# A nanobody against adenosylmethionine decarboxylase

A methionine on a β-strand, next to a helix bearing two glutamates, marks this site on adenosylmethionine decarboxylase from Actinomycetota. The binder is a 113-residue nanobody, numbered sequentially along its chain rather than by an antibody scheme, as is the target. Nothing here is measured: all structures and binding effects are computed predictions.

Target sequence: MRLYAMDAWVRRPAVLTDVGTLRTSMYAAAEAGGATVVGEEFFVFPNGAVTGVLVLAQSHLSIHTWPELSLANVDLLSYGELRGDVVLRVLEERLDVERMNVTCIERAVG

Starting nanobody: DVQLVESGGGLVQPGGSLRLSCAASESIIKNYKMAWYRQGPGEQRELVAVITILGSTTYADSVKGRFTISRDNAKNMVYLLMSNLRPEDTAVYYCNRLGRDPWGQGTQVTVSS

Predicted structure:
């Protein structure tokens, strides 16, 4: 099981306060990677920043945005046949990411 | 400051191949989308190919199927493999971070008999 931590600086920070586009982007990314979404929670802060979580079958995809930094922090726990690389590539495209750092950590499953 | 240095250009016959290279002065290629542009005589600089941070590629219609952009993050390099070259591919080729300053001096590709 792998935990992906993606720090993404986006070209157009307006997307980082657009909860609708963020939600749609996360669903598209999760589905493209082969995930089954079983729940969600999104919260919009007073400054427009968004925290969103998709509950996946036995895992998760989350986002925290920092509009003032043009930055999104994304966490993906990849379990089973989920293609974590595909999930992140879809997010890169949909969020128009101009700069990125990704760390991947192996997690125990038993 | 990051400097980008293009190389690998030259004179080639129609139908020939060249591989262009782009070296960065700092180890930053892995963190950015990279692109190749070209500028022919009297023309504006045009986008030729893009490679995303995670490796997806796109191409201008005029070069699809003939050109391949790639990256080697360990060597901090970006490449453009050009095949089946045509006279209209004659231009100065530039590697760049999607139109951001600064630009390198480029590398000349001339396709002529």
């Amino acid at each position: 099981m792998r935990l992906y931590a993606m720090d993404a600086w986006v070209r157009r920070p307006a997307v980082l306060t657009d909860v609708g586009t963020l939600r749609t982007s996360m669903y598209a990314a999760a589905e493209a990677g082969g995930a089954t979404v079983v729940g969600e929670e999104f919260f919009v802060f007073p400054n427009g920043a968004v925290t969103g979580v998709l509950v996946l079958a036995q895992s998760h995809l989350s986002i925290h945005t920092w509009p003032e930094l043009s930055l999104a922090n994304v966490d993906l726990l990849s379990y089973g046949e989920l293609r974590g690389d595909v999930v992140l590539r879809v997010l890169e495209e949909r969020l128009d990411v101009e700069r990125m750092n990704v760390t991947c950590i192996e997690r125990a499953v038993g | 400051d990051v400097q980008l240095v293009e190389s690998g250009g030259g004179l080639v016959q129609p139908g020939g191949s060249l591989r262009l290279s782009c070296a960065a002065s700092e180890s930053i290629i892995k963190n950015y989308k990279m692109a190749w542009y070209r500028q022919g005589p009297g023309e504006q600089r045009e986008l030729v190919a893009v490679i995303t941070i995670l490796g997806s590629t796109t191409y201008a219609d005029s070069v699809k199927g003939r050109f391949t952009i790639s990256r080697d993050n360990a060597k901090n390099m970006v490449y453009l493999l050009m095949s089946n070259l045509r006279p209209e591919d004659t231009a100065v080729y530039y590697c760049n971070r999607l139109g951001r300053d600064p630009w390198g001096q480029g590398t000349q590709v001339t396709v002529s008999s």

The nanobody's CDR2 loop lies against the target helix carrying Leu88, Arg89, Glu92 and Glu93. CDR1 follows the target's Asp96 and Val97 into the strand containing Glu98, Arg99 and Met100, while CDR3 sits near the target's Glu98 and Arg11. Each mutant is built from, and compared with, the best design up to that point, called the working design.

## The helix face and the strand edge

The first mutant combines T52L, I53Q and S56Y in CDR2. Thr52 hydrogen-bonds to the target's Glu92, Ile53 rests against its Glu92, Arg99 and Met100, and Ser56 grazes its Arg89. Predicted affinity drops sharply. The mutant cannot be placed reliably on the target. Losing a hydroxyl, making a greasy position polar and adding a large ring could each contribute, but their effects cannot be separated.

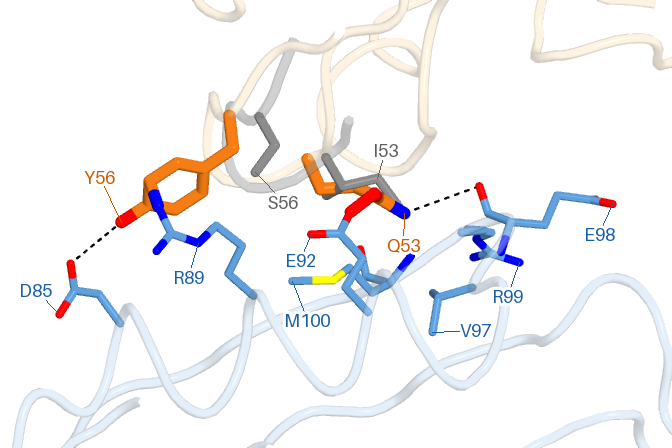
I53Q and S56Y near the target's Arg89, Glu92 and Met100, with old side chains in gray, new ones in orange and target residues in blue. Throughout, dashed lines are the polar contacts of just the one model drawn; the description keeps to bonds found in a majority of the models.

N31Y replaces a CDR1 asparagine that hydrogen-bonds to the backbone of the target's Met100 through both its main chain and its side chain. With tyrosine in place, predicted binding falls. No dependable binding arrangement emerges, perhaps because a long aromatic side chain cannot reproduce the short amide's bond to the strand.

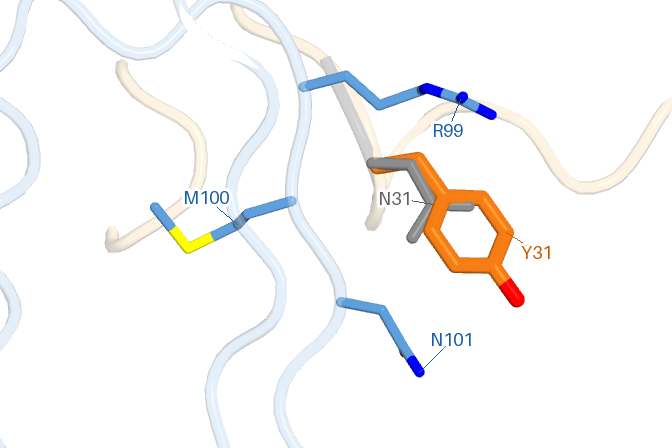
N31Y beside the target's Arg99, Met100 and Asn101.

R100T changes the CDR3 arginine that forms a salt bridge with the target's Glu98. The calculation marks it as probably neutral, and the working design stays. Thr100 has no lasting contact with the target, so the bridge seems to add little. Exposed ion pairs often gain little over interacting with water.

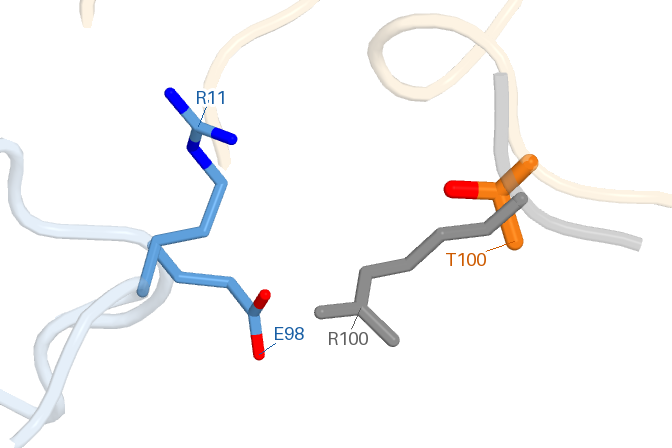
R100T with the target's Arg11 and Glu98.

L54K alters the CDR2 leucine that nestles among the target's Leu88, Arg89, Glu92 and Met100, with backbone hydrogen bonds to Arg89 and Glu92. Following this edit, the modelled complex is far less stable. Its geometry becomes uncertain. Leucine and methionine on the target make this patch partly nonpolar, and a lysine charge would probably be costly to bury there.

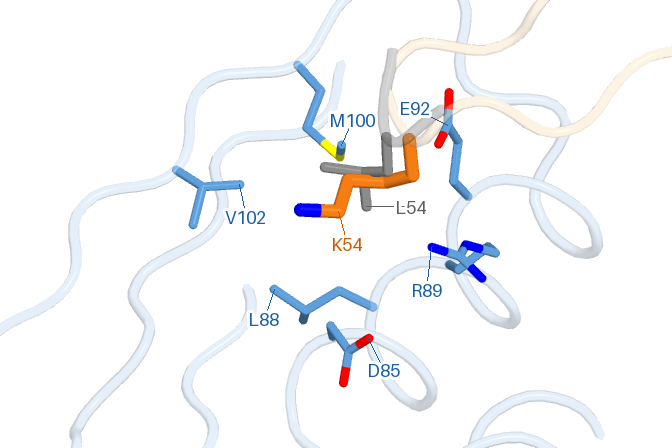
L54K among the target's Leu88, Arg89, Glu92 and Met100.

N31A returns to the asparagine bonded to the backbone of the target's Met100. This edit is expected to weaken binding. Again there is no trustworthy placement. Since a small replacement and a large one both do worse, the missing amide is a likelier explanation than crowding alone.

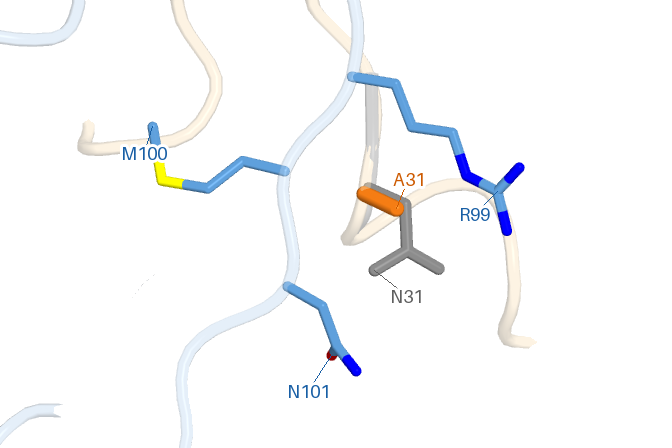
N31A next to the target's Arg99, Met100 and Asn101.

R100Q puts a neutral amide in place of the binder arginine paired with the target's Glu98. Predicted affinity is about maintained, and the edit is not adopted. Gln100 finds no consistent partner, which, as with threonine, suggests that the salt bridge is dispensable.

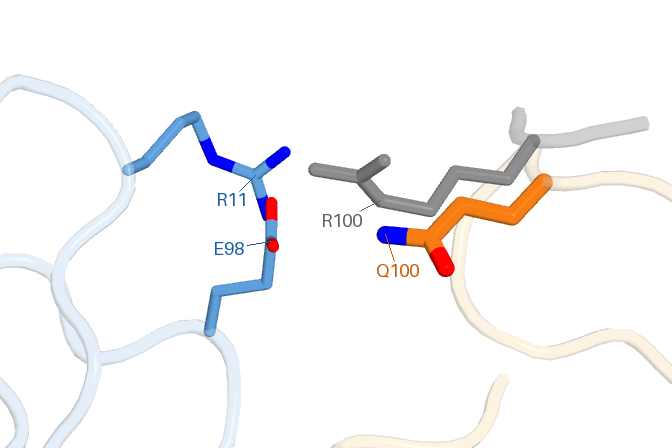
R100Q near the target's Arg11 and Glu98.

I53V removes a methyl group from the CDR2 residue that touches the target's Glu92, Arg99 and Met100. With valine in place, predicted binding rises, and this mutant becomes the working design. Val53 keeps the backbone hydrogen bond to Glu92 but now leans only on Met100. Elsewhere, the binder's Lys33 gains a backbone-to-backbone bond with the target's Glu98, and its Ser56 settles against the target's Arg89 and Glu93. The smaller side chain may let both loops seat more closely.

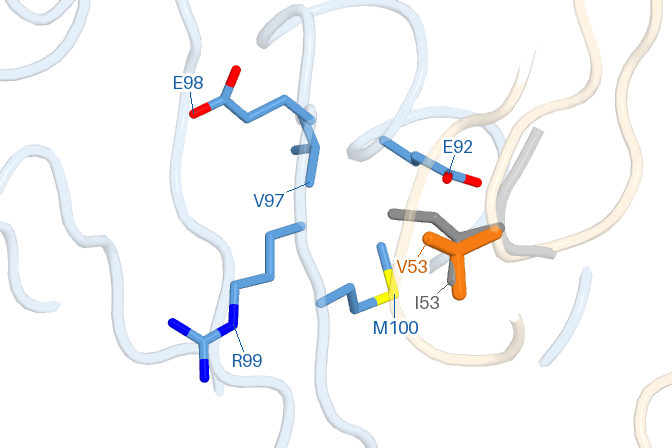
I53V with the target's Glu92, Arg99 and Met100.

## Charged residues around the rim

The next mutant carries K33R, S56E and L98R. Lys33 forms a salt bridge with the target's Asp96 and hydrogen-bonds to the backbone of its Val97 and Glu98. Ser56 lies against the target's Arg89 and bonds to its Glu93, while the binder's Leu98 only brushes the target's Arg11. The prediction is of a much worse binder. Arg33 keeps the Asp96 bridge and Glu56 forms one with Arg89, but both new arginines sit close to Arg11. Repulsion there is a plausible cause, though no edit is tested alone.

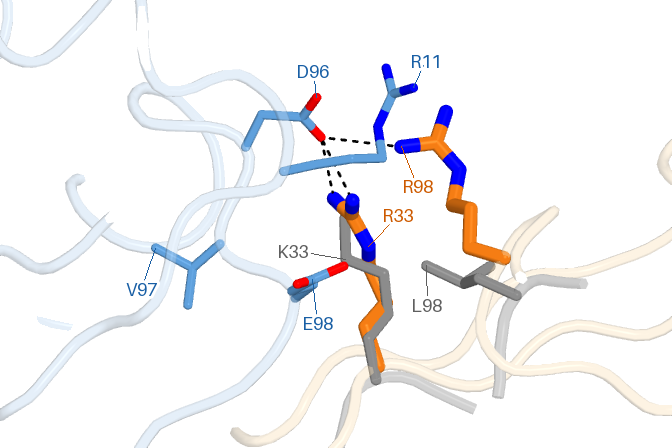
K33R and L98R near the target's Arg11, Asp96 and Glu98.

K33G strips away the lysine side chain that reaches the target's Asp96 and Val97. Afterwards the modelled complex is less stable. Gly33 retains only the backbone bond to the target's Glu98. The binder's Leu98 picks up contact with that glutamate, but Leu54 loses its backbone bond to the target's Arg89, and Ser56 loses touch with it. The lysine probably supplies useful charge pairing and helps steady the whole binder.

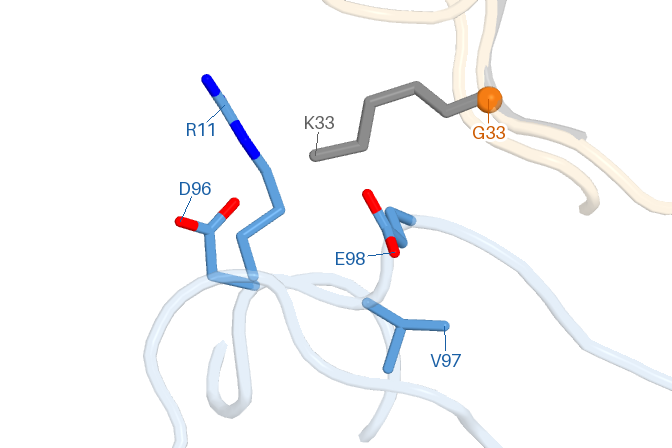
K33G beside the target's Asp96, Val97 and Glu98.

Y32D substitutes an acid for the CDR1 tyrosine lying against the target's Arg99. It is expected to weaken binding. Asp32 does form a salt bridge with Arg99, which the binder's Asn31 now touches too, but the bridge from the binder's Arg100 to the target's Glu98 disappears. That bridge seemed dispensable earlier, so a likelier reason is that an ion pair poorly replaces the ring's broad contact with the arginine.

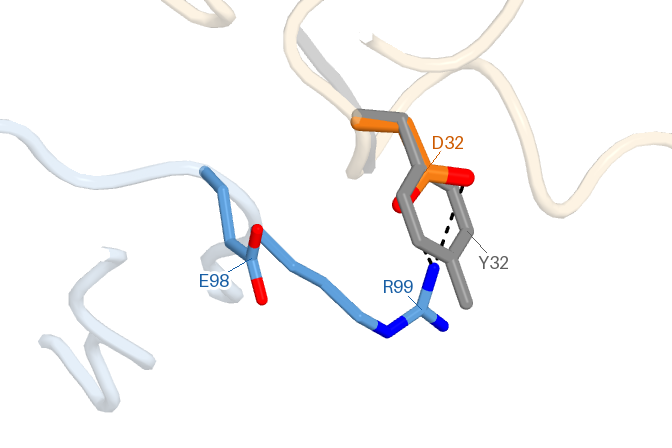
Y32D with the target's Glu98 and Arg99.

L98N changes the CDR3 leucine that makes only glancing contact with the target's Arg11. Predicted affinity improves, and the edit joins I53V in the working design. The backbone of Asn98 now hydrogen-bonds to Arg11, although the binder's Arg100 also comes near that like charge. Because the new bond uses the main chain, the polar, uncharged side chain may help indirectly, by letting the loop approach.

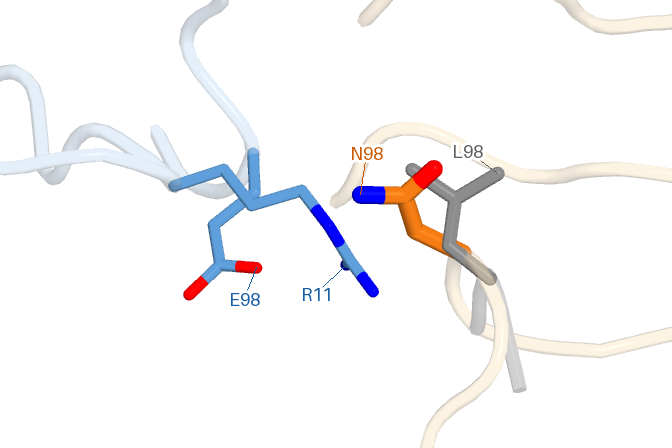
L98N beside the target's Arg11 and Glu98.

## CDR1 and CDR2 side chains along the strand and helix

Y32N, L54W and N98L are made together. The binder's Tyr32 covers the target's Arg99, Leu54 fills the patch by the target's Leu88 and Met100, and Asn98 bonds to the target's Arg11. With all three in place, predicted binding falls steeply. No credible docked arrangement is found. Tryptophan may be too large for the patch, but the mutant also removes the ring at 32 and reverses a favorable edit at 98, so the cause stays open.

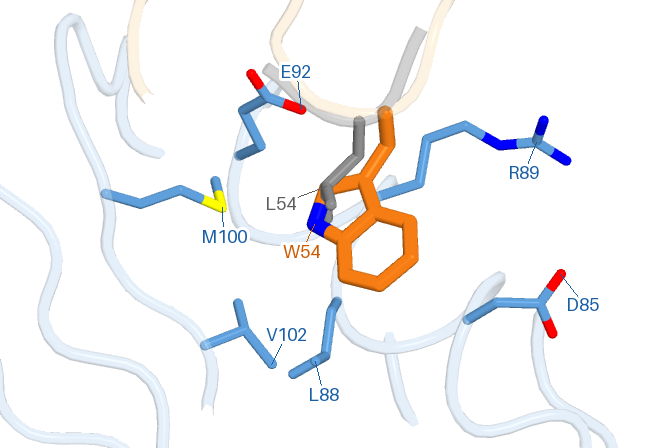
L54W among the target's Leu88, Arg89, Glu92 and Met100.

Y32L exchanges the ring resting on the target's Arg99 for a branched aliphatic side chain. It comes out as probably neutral in the calculation and is not carried forward at this point. Leu32 lies against Arg99 just as tyrosine does. Taken with the aspartate result, this suggests that nonpolar surface matters more here than aromaticity.

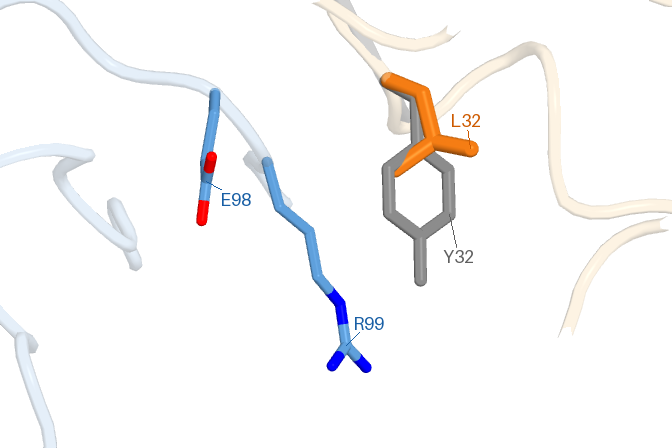
Y32L with the target's Glu98 and Arg99.

S56R replaces the CDR2 serine that touches the target's Arg89 and hydrogen-bonds to its Glu93. Following the edit, the modelled complex is less stable. Arg56 forms a salt bridge with Glu93 but has no contact with Arg89. The cost of ordering a long side chain near another positive charge may outweigh the new pairing.

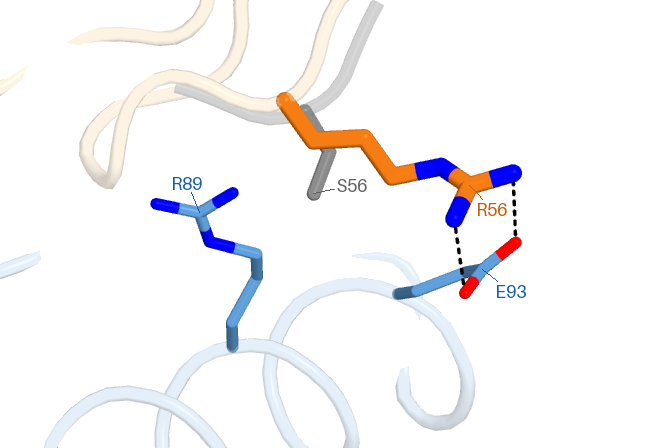
S56R near the target's Arg89 and Glu93.

V53H changes the binder valine that sits against the target's Met100 and bonds through its backbone to the target's Glu92. It is expected to weaken binding greatly. The prediction no longer settles on a reliable complex. Where valine does better than isoleucine, a wider, polar ring probably has too little room.

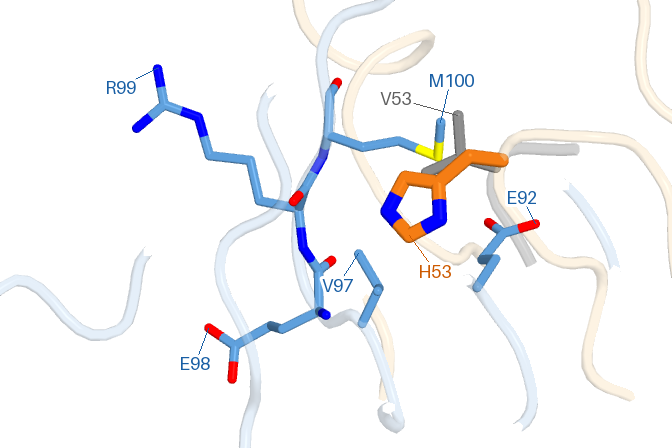
V53H beside the target's Glu92, Arg99 and Met100.

Another mutant combines Y32L, S56T and N98Q, at binder positions that contact the target's Arg99, its Arg89 and Glu93, and its Arg11, respectively. Predicted affinity improves, and all three edits pass into the working design. Leu32 stays on Arg99, Thr56 bonds to and rests against Glu93 while leaving Arg89, and Gln98 keeps the backbone bond to Arg11. These similar contacts do not explain the gain. Y32L alone is neutral, which points toward the other two edits or the combination.

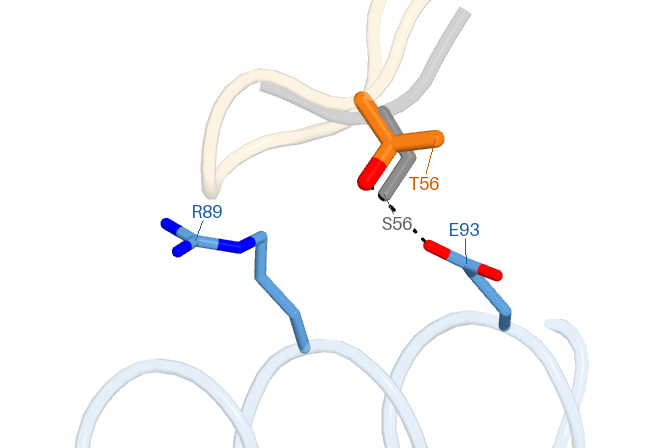
S56T with the target's Arg89 and Glu93.

T52D puts a carboxylate in place of the binder threonine that touches and hydrogen-bonds to the target's Glu92. With aspartate there, predicted binding falls sharply. The mutant has no well-defined position on the target. The likely reason is that a hydrogen-bond donor has become a negative charge facing another negative charge.

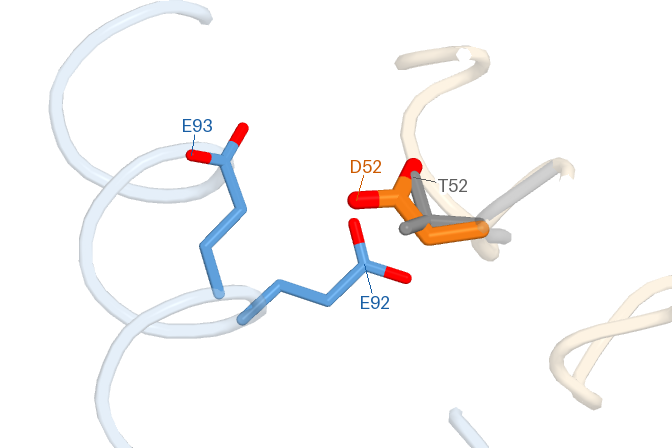
T52D, laid onto the earlier design's pose, near the target's Glu92 and Glu93.

L32F, K33S and T56S form a further mutant. The binder's Leu32 contacts the target's Arg99, Lys33 pairs with the target's Asp96, and Thr56 bonds to the target's Glu93. The prediction is of a far worse binder. Phe32 and Ser56 preserve those contacts, and Ser33 bonds to the backbone of the target's Val97 and Glu98, but the Asp96 salt bridge is gone. That loss fits the K33G result, although the other edits may share the blame.

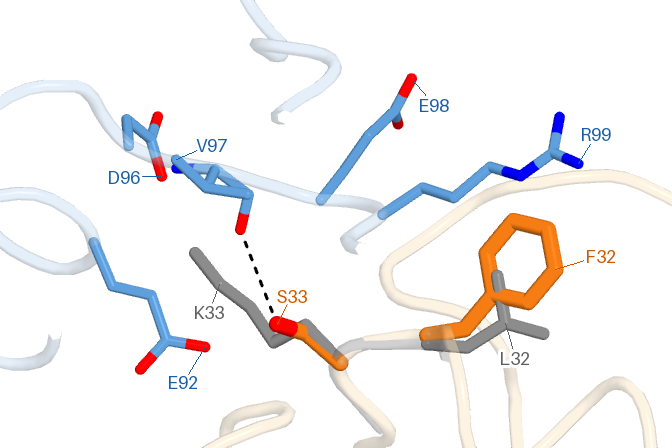
K33S and L32F near the target's Asp96, Val97, Glu98 and Arg99.

## The whole interface

The best design overall differs from the start by Y32L, I53V, S56T and L98Q. It is predicted to bind far better than the starting nanobody, with moderate confidence in the modelled interface.

Final nanobody: DVQLVESGGGLVQPGGSLRLSCAASESIIKNLKMAWYRQGPGEQRELVAVITVLGTTTYADSVKGRFTISRDNAKNMVYLLMSNLRPEDTAVYYCNRQGRDPWGQGTQVTVSS

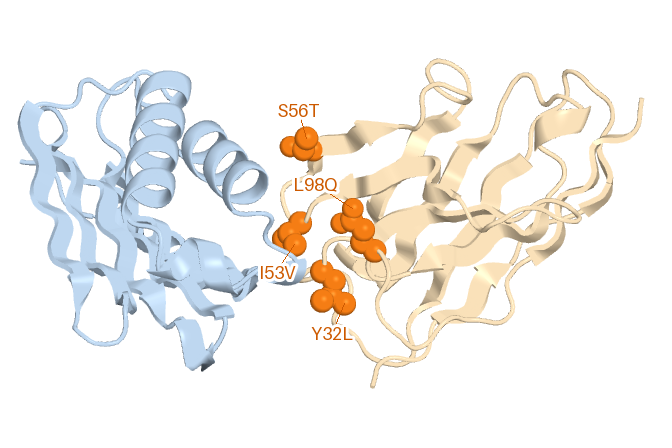
The final complex, with the target in pale blue, the binder in pale orange and the side chains that differ from the start as orange spheres.

The predictions favor a compact CDR2 as the core of the interface. That means threonine at binder position 52 to donate a hydrogen bond to the target's Glu92, valine at 53 against its Met100, and leucine at 54 by its Leu88. A small hydroxyl side chain at 56 suits the target's Glu93. In CDR1 they favor asparagine at 31 for the target's strand backbone, leucine or tyrosine at 32 over its Arg99, and lysine at 33 for its Asp96. In CDR3, a neutral amide at 98 suits the neighborhood of the target's Arg11, while position 100 tolerates losing its charge.

The predictions disfavor an acid at binder position 52, a bulky polar ring at 53, a positive charge at 54 and, less certainly, added arginines near the target's Arg11. New salt bridges from positions 32 and 56 do not make up for what they replace, so close fit and well-placed hydrogen bonds appear to matter more here than extra charge pairs.